The binder, a nanobody, covered a largely helical patch of 6-carboxy-5,6,7,8-tetrahydropterin synthase. Acidic side chains lay there beside a cluster of aromatic rings and histidines, with a partly nonpolar loop nearby. All structures and binding outcomes described here were computed by a predictive model rather than measured.

Target sequence: MSDNVPTVGLPPGSFTIGKSFSFEAGHQLPGLPIGHKCARGHGHSYRVEVILTCGTLAPPGFVTDFGDLSPFKDFIDEHLDHRNLHEVLPVEPTAELIAQYLAGWFLQHLEPALPGRLMAVCVYETATSWARFDVVRNA

Starting nanobody, numbered sequentially along its chain: EVQLVESGGGLVQPGGSLTLSCAASGFTFSSNLMAWYRQAPGKKRELVAFIFPKGKAYYMDSVKGRFTISRDNAKNSVYLQMNSLRAEDTAVYYCAADDLRVLSSSWGQGTLVTVSS

This is the structural model for those sequences.
């Protein structure tokens, strides 16, 4: 419990952390002609990145312990992985709406247990194609 | 219609134990994430624990090691075993059901737990 704060000033700023999770899933776009390539089911290797911040670091210097994000991985594994997303999501399975859906789950079930706060969810449909949902908060 | 009915609340001394039960009807229980929340006087409602359909459970730090959430999908019931109770555990405890396919929550009426000497 000693106060051994160094005399060298560290710059003021804020902290952001991210962690990625992956899953395999498919979806079928409705409303296309029979036989159209995109009317058939598509499989994707999705990557999901959650981005968190905090006002004050939690001991020993964390926004959030990365290991405490495991409930999000479990949700992905139980609900999304190896599924047809049209069957398991309440929204069209675009990267934008998947990101928004995942942020909603995170805010309700995981964020209350974390010292950090969710800033955003990014969903990558390919290595180069992604969508980001930013959480809006008052203050 | 969705119904969640909590029971098992009461007055208990510090260090004591209680088991809360929640009976569910009117939805597909086995596909829902189930949770317990609590609201102490003058405080906002807070998450206590939740349990996935397949039985994996998670807890807030304030109750980890003392509380156990469980579910019985055959009986459409979720339970909260509360051990080593403390005065700060005094609250109305609410059962909640989350339908992951429509991202909505249903709530019970709550059961009061009072921990005092």
């Amino acid at each position: 419990m000693s106060d051994n704060v160094p005399t060298v000033g560290l710059p003021p700023g804020s902290f952001t952390i991210g962690k990625s999770f992956s899953f395999e899933a498919g979806h079928q776009l409705p409303g296309l002609p029979i036989g159209h390539k995109c009317a058939r089911g598509h499989g994707h290797s999705y990557r999901v990145e959650v981005i968190l911040t905090c006002g004050t670091l939690a001991p020993p210097g964390f926004v959030t312990d990365f290991g405490d994000l495991s409930p999000f991985k479990d949700f992905i594994d139980e609900h999304l992985d190896h599924r047809n997303l049209h069957e398991v999501l309440p929204v069209e399975p675009t990267a934008e709406l998947i990101a928004q859906y995942l942020a909603g789950w995170f805010l309700q079930h995981l964020e209350p247990a974390l010292p950090g706060r969710l800033m955003a969810v990014c969903v990558y449909e390919t290595a180069t194609s992604w969508a980001r949902f930013d959480v809006v908060r008052n203050a | 219609e969705v119904q969640l009915v909590e029971s098992g609340g009461g007055l208990v001394q510090p260090g004591g134990s209680l088991t809360l039960s929640c009976a569910a009807s009117g939805f597909t229980f086995s596909s829902n994430l189930m949770a317990w929340y609590r609201q102490a006087p003058g405080k906002k409602r807070e998450l206590v624990a939740f349990i996935f359909p397949k039985g994996k459970a998670y807890y807030m730090d304030s109750v980890k090691g003392r509380f156990t959430i469980s579910r019985d999908n055959a009986k459409n019931s979720v339970y909260l075993q509360m051990n080593s109770l403390r005065a700060e555990d005094t609250a109305v405890y609410y059962c909640a059901a989350d339908d992951l396919r429509v991202l909505s929550s249903s709530w019970g009426q709550g059961t009061l737990v009072t921990v005092s000497s």

## Round 1: positions 52 and 98

F52->L + D98->E altered two binder loops. In CDR2, F52 had rested against the target's D74, F75, E78 and W105; in CDR3, D98 had hydrogen-bonded to target Q108 and H109. Predicted affinity increased over the start, making this the running best.

L52 retained D74 and E78, E98 bonded only to H109, and the binder's K54 gained a backbone hydrogen bond to E78. The smaller leucine may have let CDR2 settle differently, though neither mutation was tested alone.

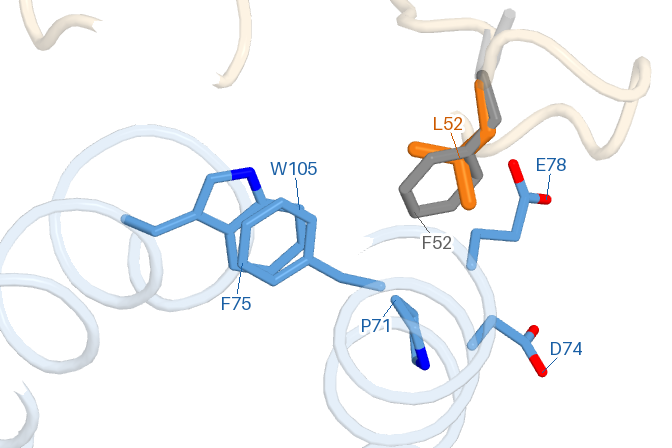
F52->L near target D74, F75, E78 and W105, with the old side chain gray, the new one orange and target residues blue. Here and below, any dashes link polar atoms that lie close in one sampled model; a bond that most other predictions lack is treated as absent in the text.

## Round 2: positions 33 and 99

Before L33->S + D99->K, CDR1's L33 had touched target W105 and H109, while CDR3's D99 had no steady partner. The variant was predicted to bind more tightly, and both mutations were kept.

The pose shifted. S33 hydrogen-bonded to target H79, and K99 lay along target E87, V88 and L89, bonding to the backbone of H86. A long, positive side chain plausibly suited the neighborhood of E87, but its share of the gain was unresolved.

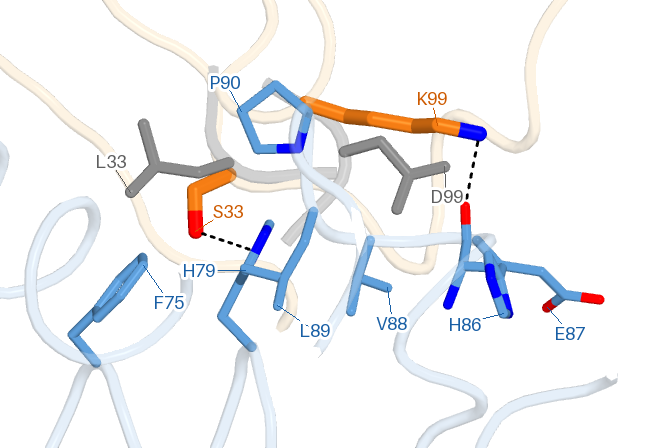
L33->S + D99->K near target H79 and H86 through P90, with the old binder laid onto the new pose.

## Round 3: positions 99 and 101

K99->D + R101->Y replaced that lysine on the target loop and a CDR3 arginine that had bonded to target Q108 and touched H109. Predicted affinity was far lower, so the running best stood.

No reliable pose emerged. Returning a short, negative side chain to the vicinity of target E87 may have hurt, as may losing the arginine.

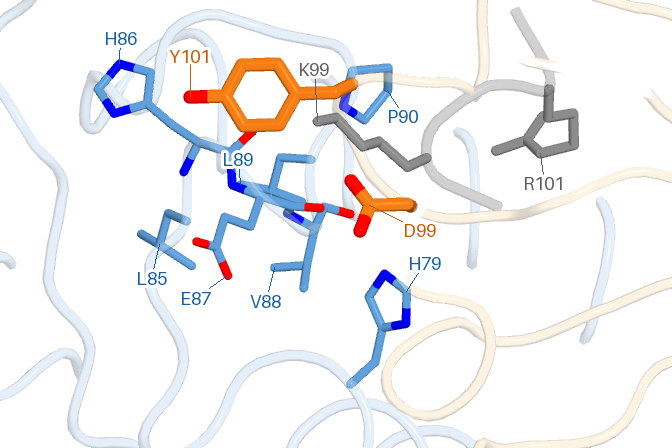
K99->D + R101->Y laid onto the earlier pose, near target H79 and L85 through P90.

## Round 4: positions 52 and 56

L52->Y + K56->R changed CDR2, where L52 had contacted target D74, F75 and E78, and K56 had formed a salt bridge with D74. This variant was predicted to bind much more weakly and was set aside.

Its placement was uncertain. Since arginine preserved the charge, its broader tip or the tyrosine's ring and hydroxyl may have fitted poorly.

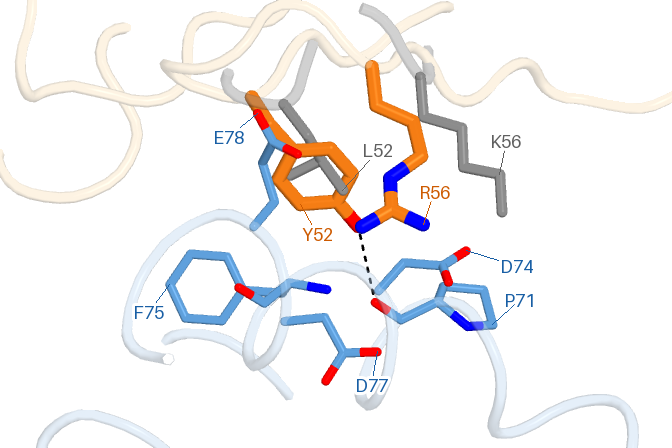
L52->Y + K56->R beside target D74, F75 and E78.

## Round 5: position 50

F50->H exchanged a CDR2 ring that had leaned on target W105 and H109. Predicted affinity decreased sharply, and phenylalanine stayed.

H50 still reached H109 but lost W105. This single mutation suggested that the tryptophan needed a nonpolar face that the smaller, more polar histidine could not supply.

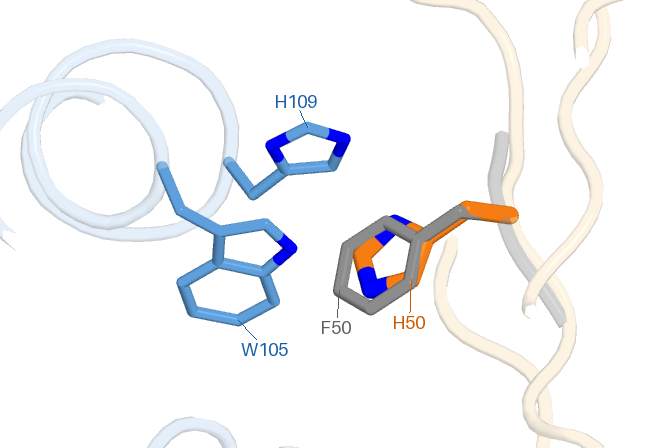
F50->H beside target W105 and H109.

## Round 6: positions 52 and 58

L52->Y + Y58->E replaced the leucine against target D74, F75 and E78, and a CDR2 tyrosine that had touched target P71 and bonded to D74. With much lower predicted affinity, the pair was dropped.

The binder could not be placed confidently. Glutamate may have been repelled by D74, although Y52, shared with round 4, could also have been responsible.

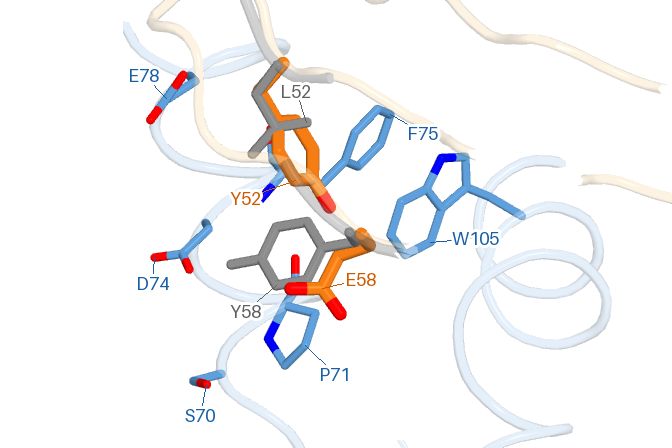
L52->Y + Y58->E laid onto the earlier pose, near target P71, D74, F75 and E78.

## Round 7: position 53

P53->R substituted a CDR2 proline that had touched only target E78. Predicted affinity was higher, and the variant became the running best.

R53 lay against target E78 and H79, with a backbone hydrogen bond to H79. The binder's S33 switched its bond from H79 to W105, while its S31 and Y37 gained bonds to H79 and Q108 respectively. Removing proline frees a backbone amide, which, together with the longer side chain, may have outweighed the like charge of nearby target R83.

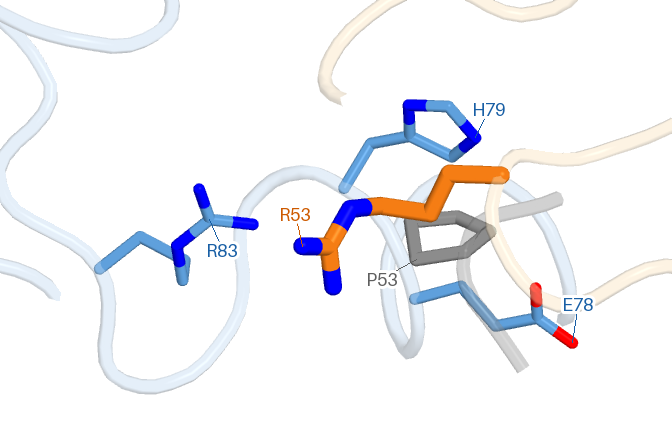
P53->R beside target E78, H79 and R83.

## Round 8: positions 52 and 53

L52->G + R53->S shortened two binder residues that had both contacted target E78 and H79, with L52 also covering D74 and F75. Predicted affinity decreased greatly, and neither mutation was kept.

No dependable pose was found. Stripping both side chains probably removed much of CDR2's fit against the helix.

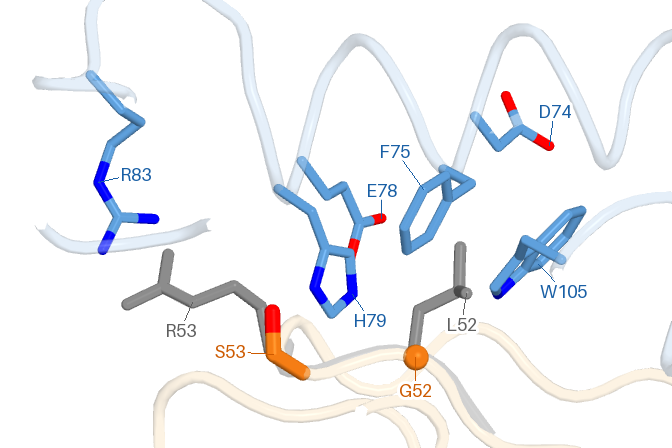
L52->G + R53->S laid onto the earlier pose, near target D74, F75, E78 and H79.

## Round 9: position 35

A35->R enlarged a CDR1 residue that had only grazed target H109. The variant was predicted to bind far more weakly, so alanine remained.

The complex had no convincing arrangement. There was probably too little room for a long, charged side chain beside the target's aromatic cluster.

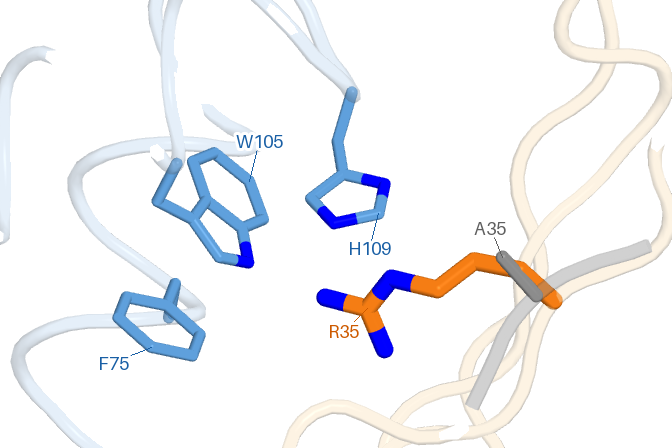
A35->R near target F75, W105 and H109.

## Round 10: positions 50 and 56

F50->Y + K56->R modified the binder's ring against target W105 and H109 and its salt bridge partner for D74. Predicted affinity was much lower, leaving the running best unchanged.

The pose was unresolved. The added hydroxyl may have been hard to bury, but R56 had also featured in round 4, so either conservative substitution could have been costly.

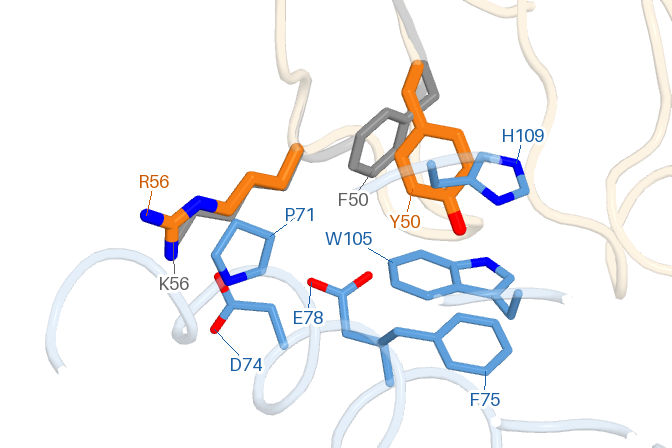
F50->Y + K56->R laid onto the earlier pose, near target D74, W105 and H109.

## Round 11: position 33

S33->M replaced the CDR1 serine that had hydrogen-bonded to target W105. Predicted affinity increased, and methionine was carried forward.

M33 nestled against target F75, W105 and H109, and the binder's E98 regained its bond to H109, although S31 lost its bond to H79. Flexible, nonpolar methionine apparently filled the space among the rings, reaching F75 as the starting leucine had not.

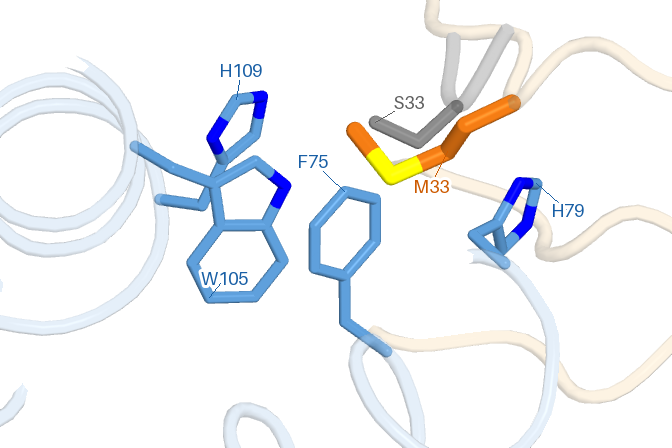
S33->M among target F75, H79, W105 and H109.

## Round 12: positions 53 and 58

R53->S + Y58->F altered the arginine lying on target E78 and H79 and the tyrosine bonded to target D74. The pair was predicted to bind much more weakly and was discarded.

S53 kept the backbone bond to H79 but lost the packing; F58 still touched P71 and D74 but made no hydrogen bond. Either loss could have explained the result.

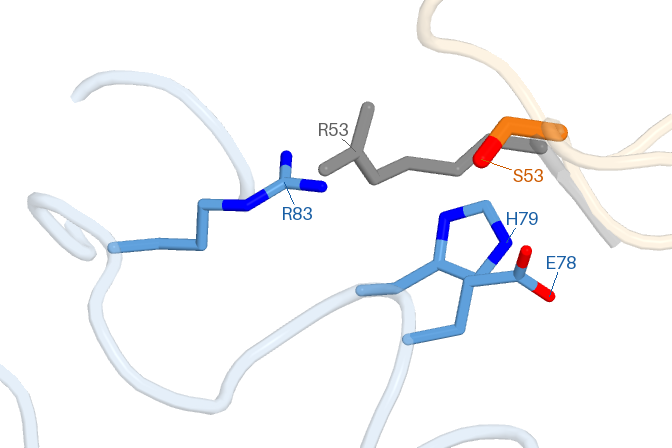
R53->S beside target E78, H79 and R83.

## Round 13: position 98

E98->K reversed the charge of a CDR3 residue that had touched and hydrogen-bonded to target H109. Predicted affinity decreased steeply, so glutamate was retained.

K98 bonded to target Q108 instead. The binder's K99 lost target L89 and P90, and its V102 lost P90, which R101 now touched. An acid paired with H109 may have helped hold CDR3 in position.

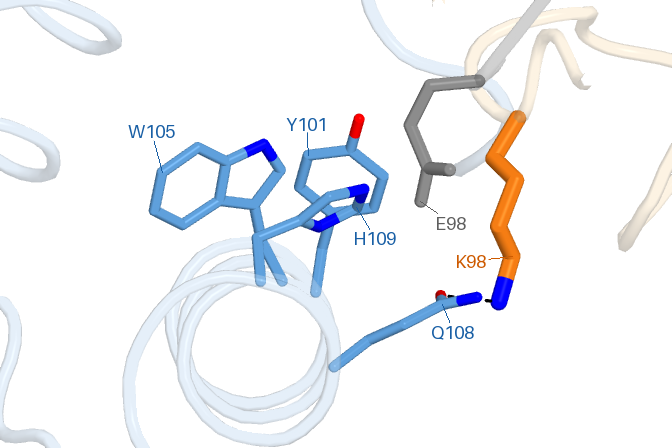
E98->K near target Y101, W105, Q108 and H109.

## Round 14: positions 52 and 101

L52->R + R101->L exchanged the leucine covering target D74, F75, E78 and H79 and an arginine that by then only brushed target Q108. Predicted affinity was far lower, and the running best stood.

No trustworthy pose resulted. Placing a charge against F75 may have been unfavorable despite the neighboring acids, though position 101 could have contributed.

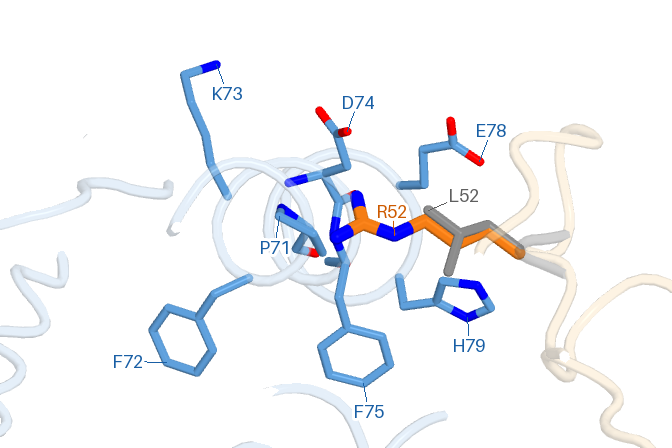
L52->R laid onto the earlier pose, near target D74, F75, E78 and H79.

## Round 15: positions 50 and 52

F50->L + L52->W redistributed bulk in CDR2, where F50 had met target W105 and H109, and L52 the helix around F75. The variant was predicted to bind far more weakly and was not adopted.

Its position remained uncertain. Leucine may have covered W105 poorly, or tryptophan may have crowded the helix.

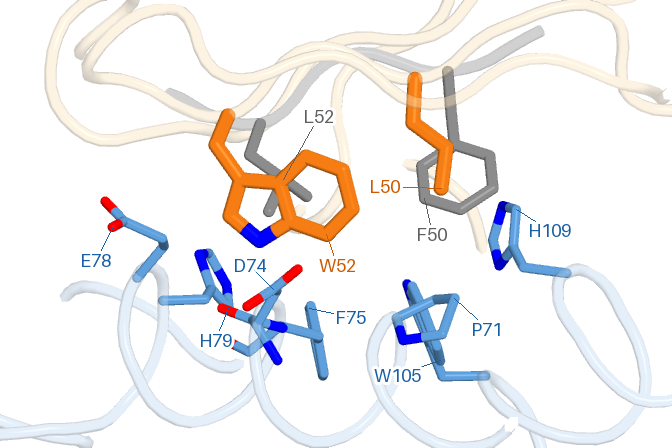
F50->L + L52->W near target F75, E78, W105 and H109.

## The overall best and the target's preferences

The round 11 design ranked highest, with a confidently modelled interface and far higher predicted affinity than the start. It carried L33->M + F52->L + P53->R + D98->E + D99->K.

Final sequence: EVQLVESGGGLVQPGGSLTLSCAASGFTFSSNMMAWYRQAPGKKRELVAFILRKGKAYYMDSVKGRFTISRDNAKNSVYLQMNSLRAEDTAVYYCAAEKLRVLSSSWGQGTLVTVSS

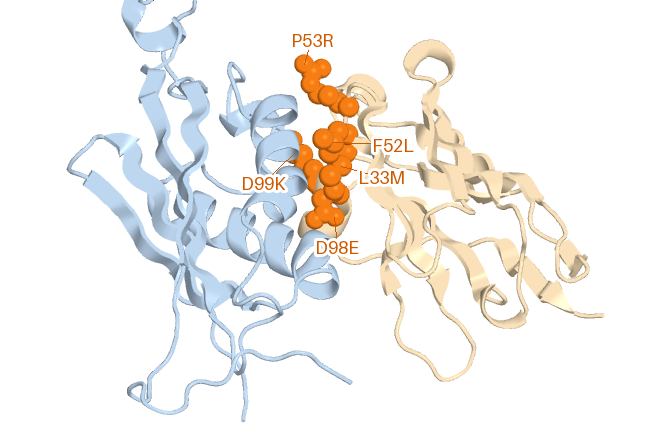
The whole final complex, with the target pale blue, the binder pale orange and side chains that differ from the start as orange spheres.

The predictions favored a nonpolar center against target F75, W105 and H109: methionine at binder position 33, phenylalanine at 50 and leucine at 52, with a small alanine at 35. Around it they favored the binder's R53 along target E78 and H79, K56 and Y58 bonded to D74, E98 bonded to H109, and K99 along the loop from E87 to P90.

Single mutations argued most directly against histidine at 50, arginine at 35 and lysine at 98. Paired mutations suggested, less firmly, avoiding glycine, arginine, tyrosine or tryptophan at 52, acids facing target D74 or E87, and even conservative substitutions at 50, 56 and 58.